The target was a DUF304 domain-containing protein from Rufibacter.

Target sequence: MLHYKTDLRALKKKELKNLWFFVPFYGLLPAIDFLFKTDLVWDSYYFVVGALSLASLVDLYSKRRLHQLVFDTQRAEIIIETNTFENLLKRQTLPFRETNLQVSRPVTIFQLKETPLTLTFYHRRKEVLKINNHKDGLPPETLEEIREKVLAYCSPNLAN

Starting minibinder sequence: SLAIDIRYAAARHLLSMLEEAKDDPKKRIVVALHMIPVFIQMAYQAQYNGEDSPETKELIRRMKDAIEEVFS

All structures and changes in binding described here were computed, and none was measured experimentally.

## Variant 1: position 41

Changing Q to M at position 41, in the binder's second helix, was predicted to be harmful. The glutamine had lain against target F22 and L52, whereas the methionine kept F22 but traded L52 for F21. Nearby, binder I36 lost target F25. A more hydrophobic side chain was evidently not enough to suit these nonpolar neighbours, and the starting design remained the parent sequence, the one on which further changes were made.

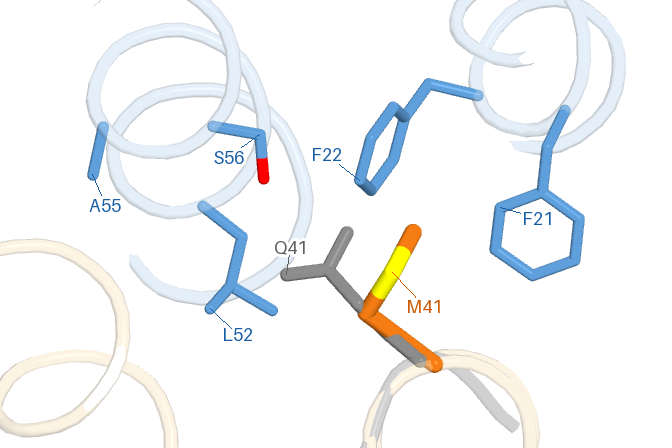
Q to M at position 41, with the old side chain in gray, the new one in orange, and target F21, F22 and L52 in blue. Here and below, any dashes link polar atoms that lie close in one sampled model; the text goes by what most predictions agree on, which may be fewer bonds.

## Variant 2: position 36

With I to P at position 36, the design ranked worse. The isoleucine had touched target F25, while the proline found no lasting partner, and the binder also lost contacts with target F36 and D43. Proline lacks the amide hydrogen a helix needs, so it may have distorted helix 2 as well.

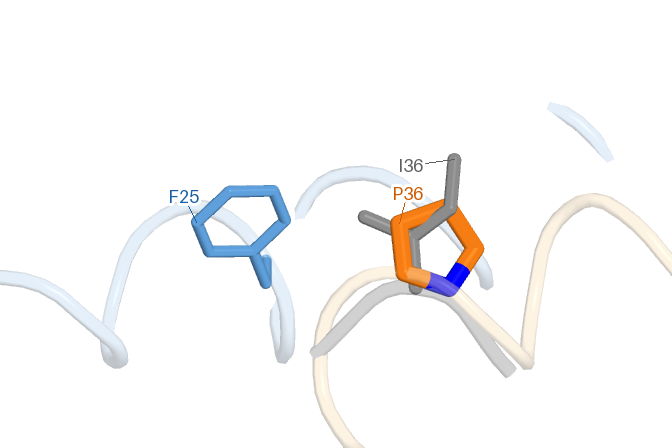
I to P at position 36, beside target F25.

## Variant 3: position 37

Predicted affinity rose with P to L at position 37. The proline in helix 2 had met target F22 and F25; the leucine reached F25, Y26, L29 and L52. Binder Q41 also gained a hydrogen bond to target Y26. Leucine probably filled this hydrophobic patch better while allowing a more regular helix. The change was carried forward.

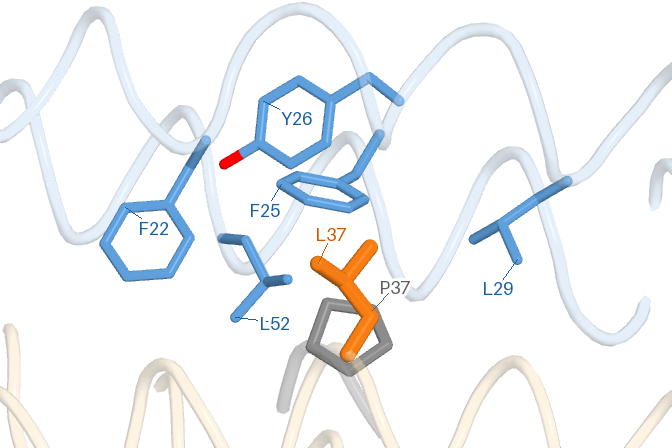
P to L at position 37, among target F22, F25, Y26, L29 and L52.

## Variant 4: positions 7 and 44

Combining R to H at position 7 with Y to R at position 44 was predicted to be very harmful. In helix 1, binder R7 had touched target A55 and formed a salt bridge with D59, but the histidine met only L52. In helix 2, Y44 had hydrogen-bonded to target N18 and rested against F22 and F110, and the arginine replaced none of this. Either loss could have mattered.

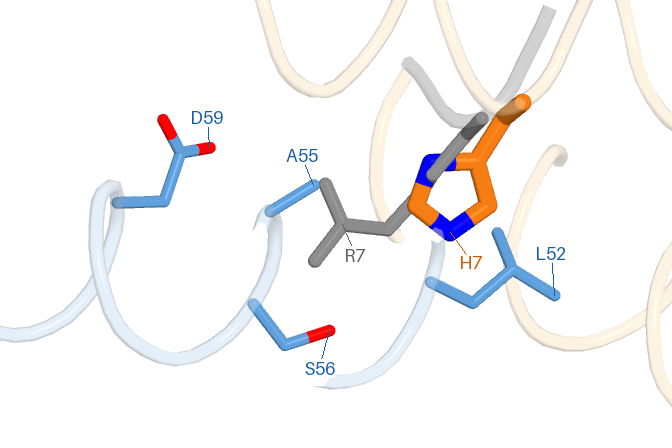
R to H at position 7, near target L52, A55, S56 and D59.

## Variant 5: position 7

On its own, R to W at position 7 ranked far worse than the parent sequence. The binder could no longer be placed reliably, so there were no new contacts to read. Tryptophan is bulky and uncharged, and losing the salt bridge to target D59 was a likely cause.

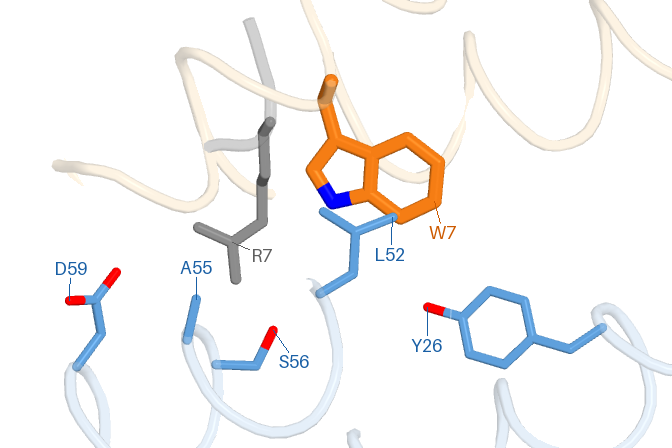
R to W at position 7, with target Y26, L52, A55 and D59.

## Variant 6: positions 30 and 48

Predicted affinity fell with V to A at position 30 and Y to P at position 48. Binder V30 had touched target I32, F36, T38 and L40, of which alanine kept only L40. Near the end of helix 2, Y48 had lain against target K14, H134 and K135, with hydrogen bonds to N132 and H134. The proline merely grazed target P116 and N132. Both sites gave up interface, so the cost could not be assigned to either.

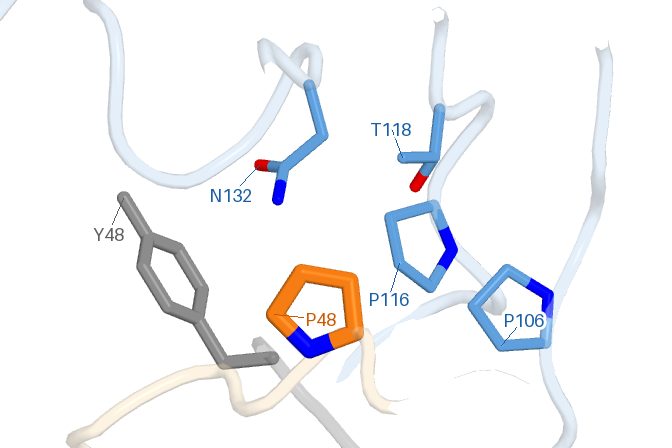
Y to P at position 48, with the old binder laid onto the new pose, near target P106, P116, T118 and N132.

## Variant 7: positions 7, 37 and 40

This variant carried R to H at position 7, L to Q at position 37 and I to M at position 40, and it ranked far worse. No trustworthy complex emerged. The changes removed the charged partner of target D59, put a polar amide where leucine had met the patch around target L29, and altered the side chain facing target F22 and F110. Their separate effects were unresolved.

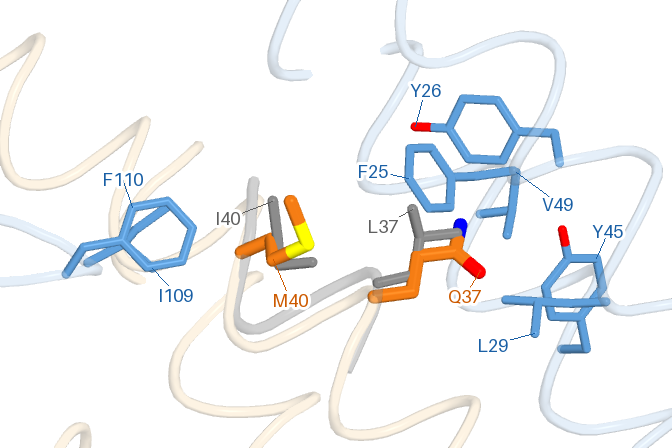
L to Q at position 37 and I to M at position 40, with target F25, Y26, L29 and F110.

## Variant 8: positions 30, 44 and 56

Together, V to I at position 30, Y to P at position 44 and T to S at position 56 lowered predicted affinity sharply. The binder shifted on the target. Its P44 touched target H134 but lost the tyrosine's partners N18, F22 and F110, while I30 kept target L40 and exchanged its other neighbours for L29. Position 56, in helix 3, had no persistent contact either way. A proline within helix 2 was the likeliest cause, though it was not tested alone.

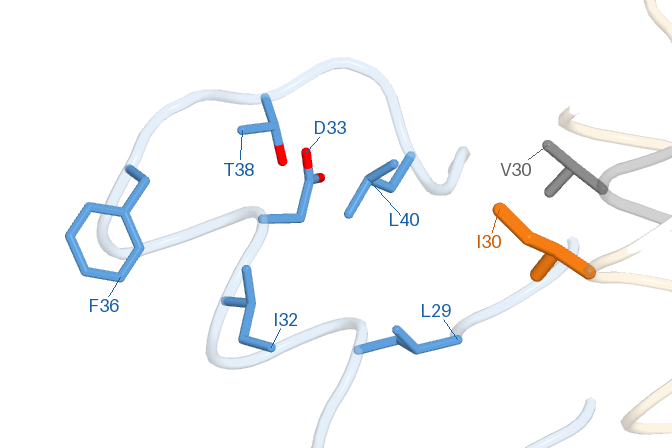
V to I at position 30, among target L29, I32, F36, T38 and L40.

## Variant 9: position 7

Made alone, R to H at position 7 was predicted to be very harmful, and it left the binding mode uncertain. Histidine is shorter than arginine and mostly neutral, so it presumably could not replace the salt bridge to target D59. This change would have sufficed to explain variants 4 and 7, which therefore said little about their other changes.

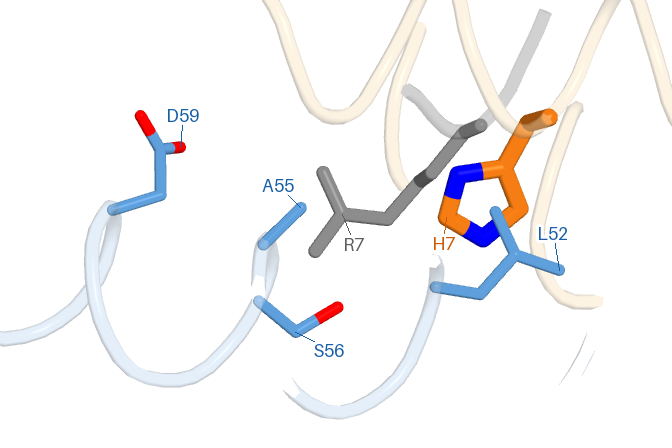
R to H at position 7, beside target L52, A55, S56 and D59.

## Variant 10: positions 7, 47 and 48

The design ranked far worse with R to F at position 7, Q to E at position 47 and Y to R at position 48. Its placement was too uncertain to interpret. In the parent sequence, Q47 had engaged the target loop around F110, and Y48 had reached target H134 and K135. Since other replacements of binder R7 had been so costly alone, the result was no verdict on positions 47 and 48.

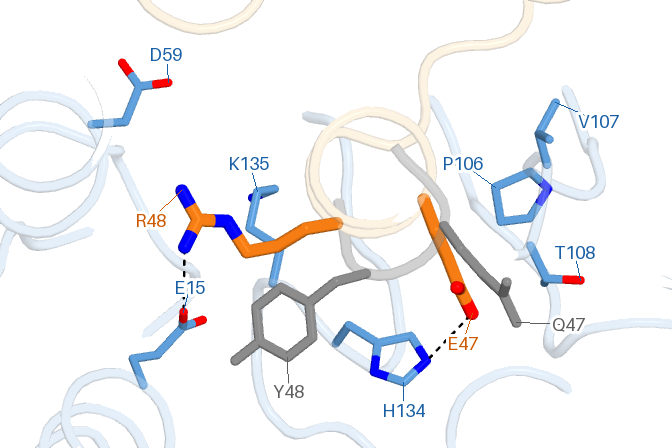
Q to E at position 47 and Y to R at position 48, with target E15, V107, T108, H134 and K135.

## Variant 11: positions 3, 41 and 46

Predicted affinity fell steeply with A to H at position 3, Q to F at position 41 and A to W at position 46. The small binder A3 had fitted against target A55 and V58, but neither H3 nor W46 held a steady contact. F41 touched target F22, F25, Y26 and L52 while giving up the hydrogen bond to Y26. Added bulk may have spoiled the seating of the helices, although no single change could be blamed.

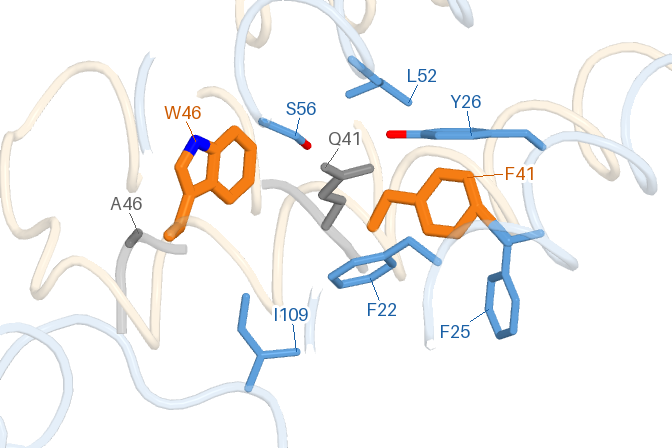
Q to F at position 41 and A to W at position 46, with target F22, F25, Y26, L52 and I109.

## Variant 12: positions 30, 39 and 47

The combination of V to A at position 30, F to Y at position 39 and Q to E at position 47 was predicted to be helpful. Binder A30 lost the valine's hydrophobic contacts and only brushed target V41, and Y39 sat more loosely against target I109. At position 47, however, the glutamine's hydrogen bond to the target backbone at F110 grew into a network spanning I109, F110, Q111 and L112. A carboxylate is well suited to accepting bonds from a loop's amide groups, making E47 the most plausible source of the gain, though it was not isolated. All three changes entered the parent sequence.

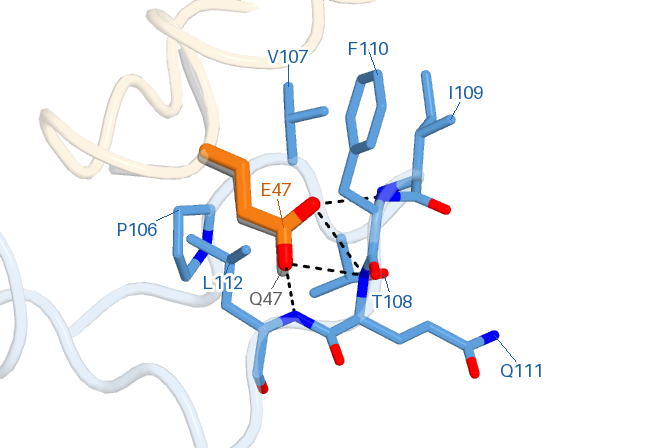
Q to E at position 47, alongside target residues P106 through L112.

## Variant 13: positions 3, 37 and 43

With A to V at position 3, L to P at position 37 and A to I at position 43, the design ranked far worse. Binder V3 lost target V58, and neighbouring helix 1 contacts loosened. P37 kept target F25 and touched Y26 but gave up L29 and V48, while I43 added target I109. Undoing the helpful change of variant 3 probably contributed, as might crowding at position 3.

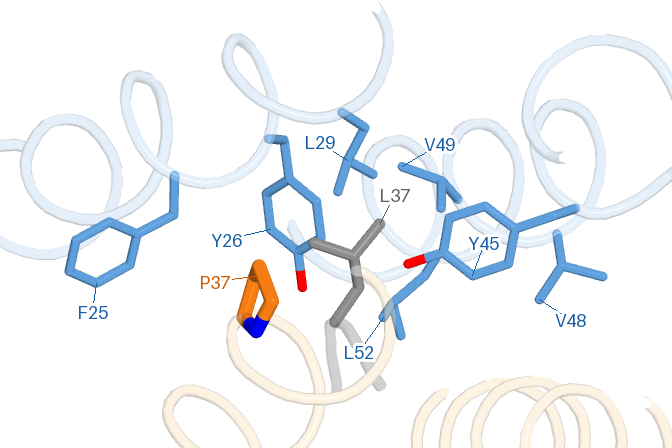
L to P at position 37, among target F25, Y26, L29 and V48.

## Variant 14: positions 34 and 37

Pairing H to L at position 34 with L to W at position 37 lowered predicted affinity. Binder L34 stayed against target L29, S44 and Y45, but lost V48 and the histidine's hydrogen bonds to the backbone of V41 and Y45. W37 kept the leucine's partners and added target Y26, V49 and L52. That broader contact brought no net benefit, and the contacts alone did not show which change was responsible.

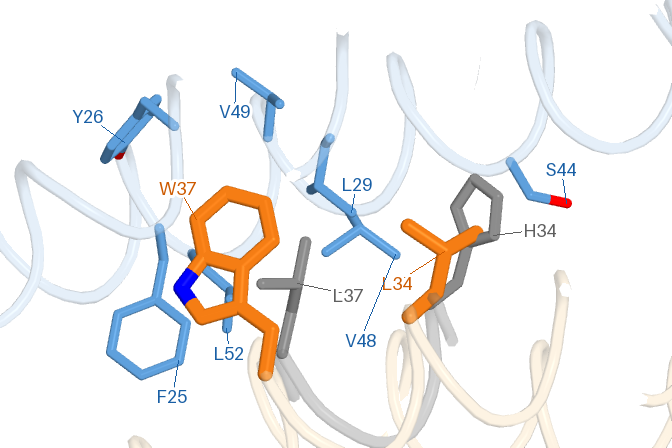
H to L at position 34 and L to W at position 37, with target F25, L29, S44, V48 and L52.

## Variant 15: positions 2 and 48

Changing L to D at position 2 and Y to K at position 48 was predicted to be very harmful. The aspartate scarcely reached target V58, the leucine's hydrophobic partner. The lysine formed a salt bridge with target E15 but lost the tyrosine's contacts with K14, L112 and K135. A charge pair may have been a poor substitute for the broad ring, though position 2 could have shared the cost.

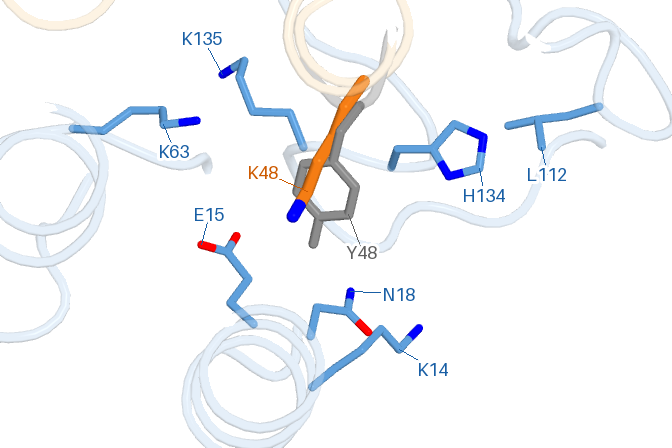
Y to K at position 48, near target K14, E15, L112, H134 and K135.

## Variant 16: position 47

The single change of E to R at position 47 ranked worse. The arginine kept target T108 and hydrogen-bonded to H134, but the bonds to the backbone of I109 through L112 disappeared. Arginine's side chain donates hydrogen bonds where glutamate's accepts them, so this supported the idea that the loop favors an acceptor.

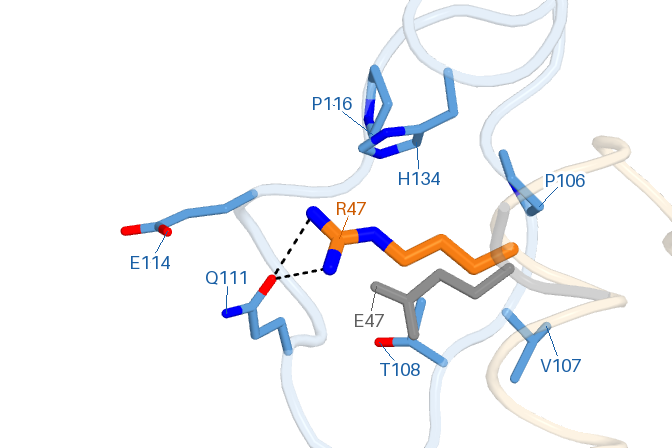
E to R at position 47, with target V107, T108, Q111 and H134.

## Variant 17: positions 16 and 34

Predicted affinity rose with S to D at position 16 and H to L at position 34. Position 16, in helix 1, made no lasting target contact before or after. Binder L34 gave up the histidine's hydrogen bonds and target V48, but added L40 to L29, S44 and Y45, and binder H13 gained a hydrogen bond to target S44. Leucine may suit this largely nonpolar site, which would point to W37 as the problem in variant 14, but an indirect effect of D16 could not be excluded. Both changes were kept.

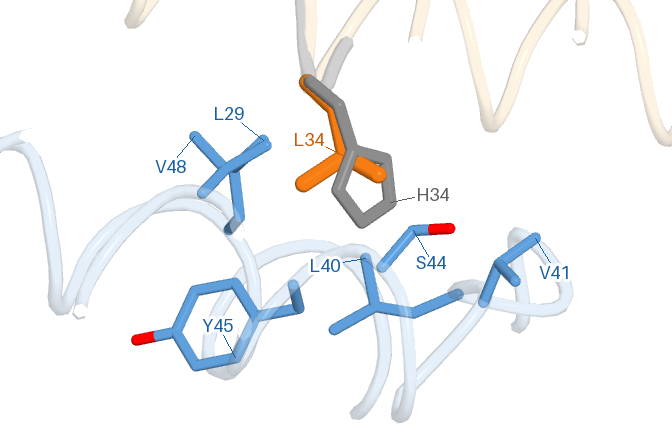
H to L at position 34, among target L29, L40, S44 and Y45.

## Variant 18: positions 14 and 41

The design ranked far worse with L to I at position 14 and Q to M at position 41. Binder I14 only skimmed target V48, on which the leucine had rested. M41 added target F22 and F25 to L52, yet binder L34 lost target L40 and S44. Methionine had also been unfavorable in variant 1, but its share of this larger fall was unknown.

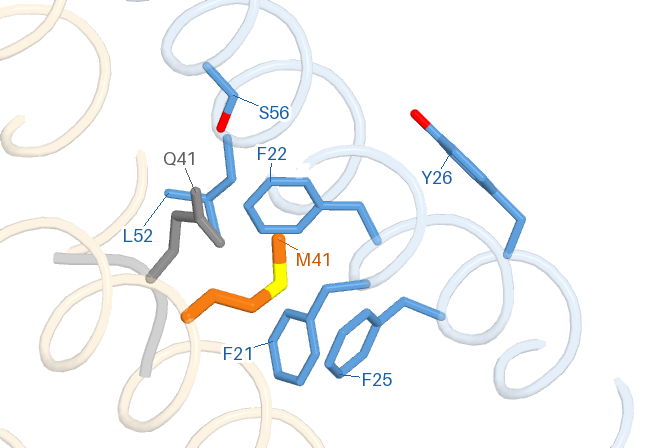
Q to M at position 41, near target F22, F25, Y26 and L52.

## The best design and what the target favored

Variant 17 was the best overall and ranked far better than the start, with a confidently predicted interface. It carried S to D at position 16, V to A at position 30, H to L at position 34, P to L at position 37, F to Y at position 39 and Q to E at position 47.

Final sequence: SLAIDIRYAAARHLLDMLEEAKDDPKKRIAVALLMILVYIQMAYQAEYNGEDSPETKELIRRMKDAIEEVFS

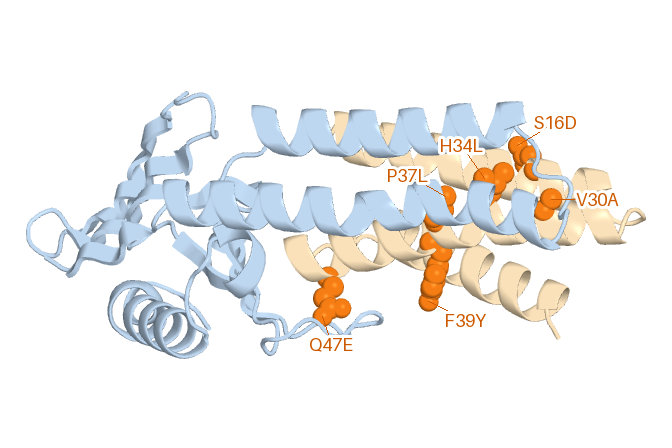
The whole final complex, with the target in pale blue, the binder in pale orange and side chains that differ from the start as orange spheres.

On binder helix 1, the predictions strongly favored arginine at position 7, opposite target D59. Combined changes also suggested keeping a small alanine at position 3 and leucines at positions 2 and 14, against the target helix bearing V48 and V58.

On helix 2, they favored leucine at position 37, and probably at 34, for the hydrophobic surface around target L29. Position 47 did best with a hydrogen-bond acceptor, glutamate, facing the backbone of the target's F110 loop. Glutamine was preferred at position 41, for reasons the contacts left unclear. Tyrosines at positions 44 and 48 supplied both ring contacts and hydrogen bonds, and every variant replacing them ranked worse, though always alongside other changes.

The predictions argued against removing the positive charge at position 7, introducing one at position 47, or placing proline in helix 2. They also gave no support to enlarging side chains simply to touch more of the target.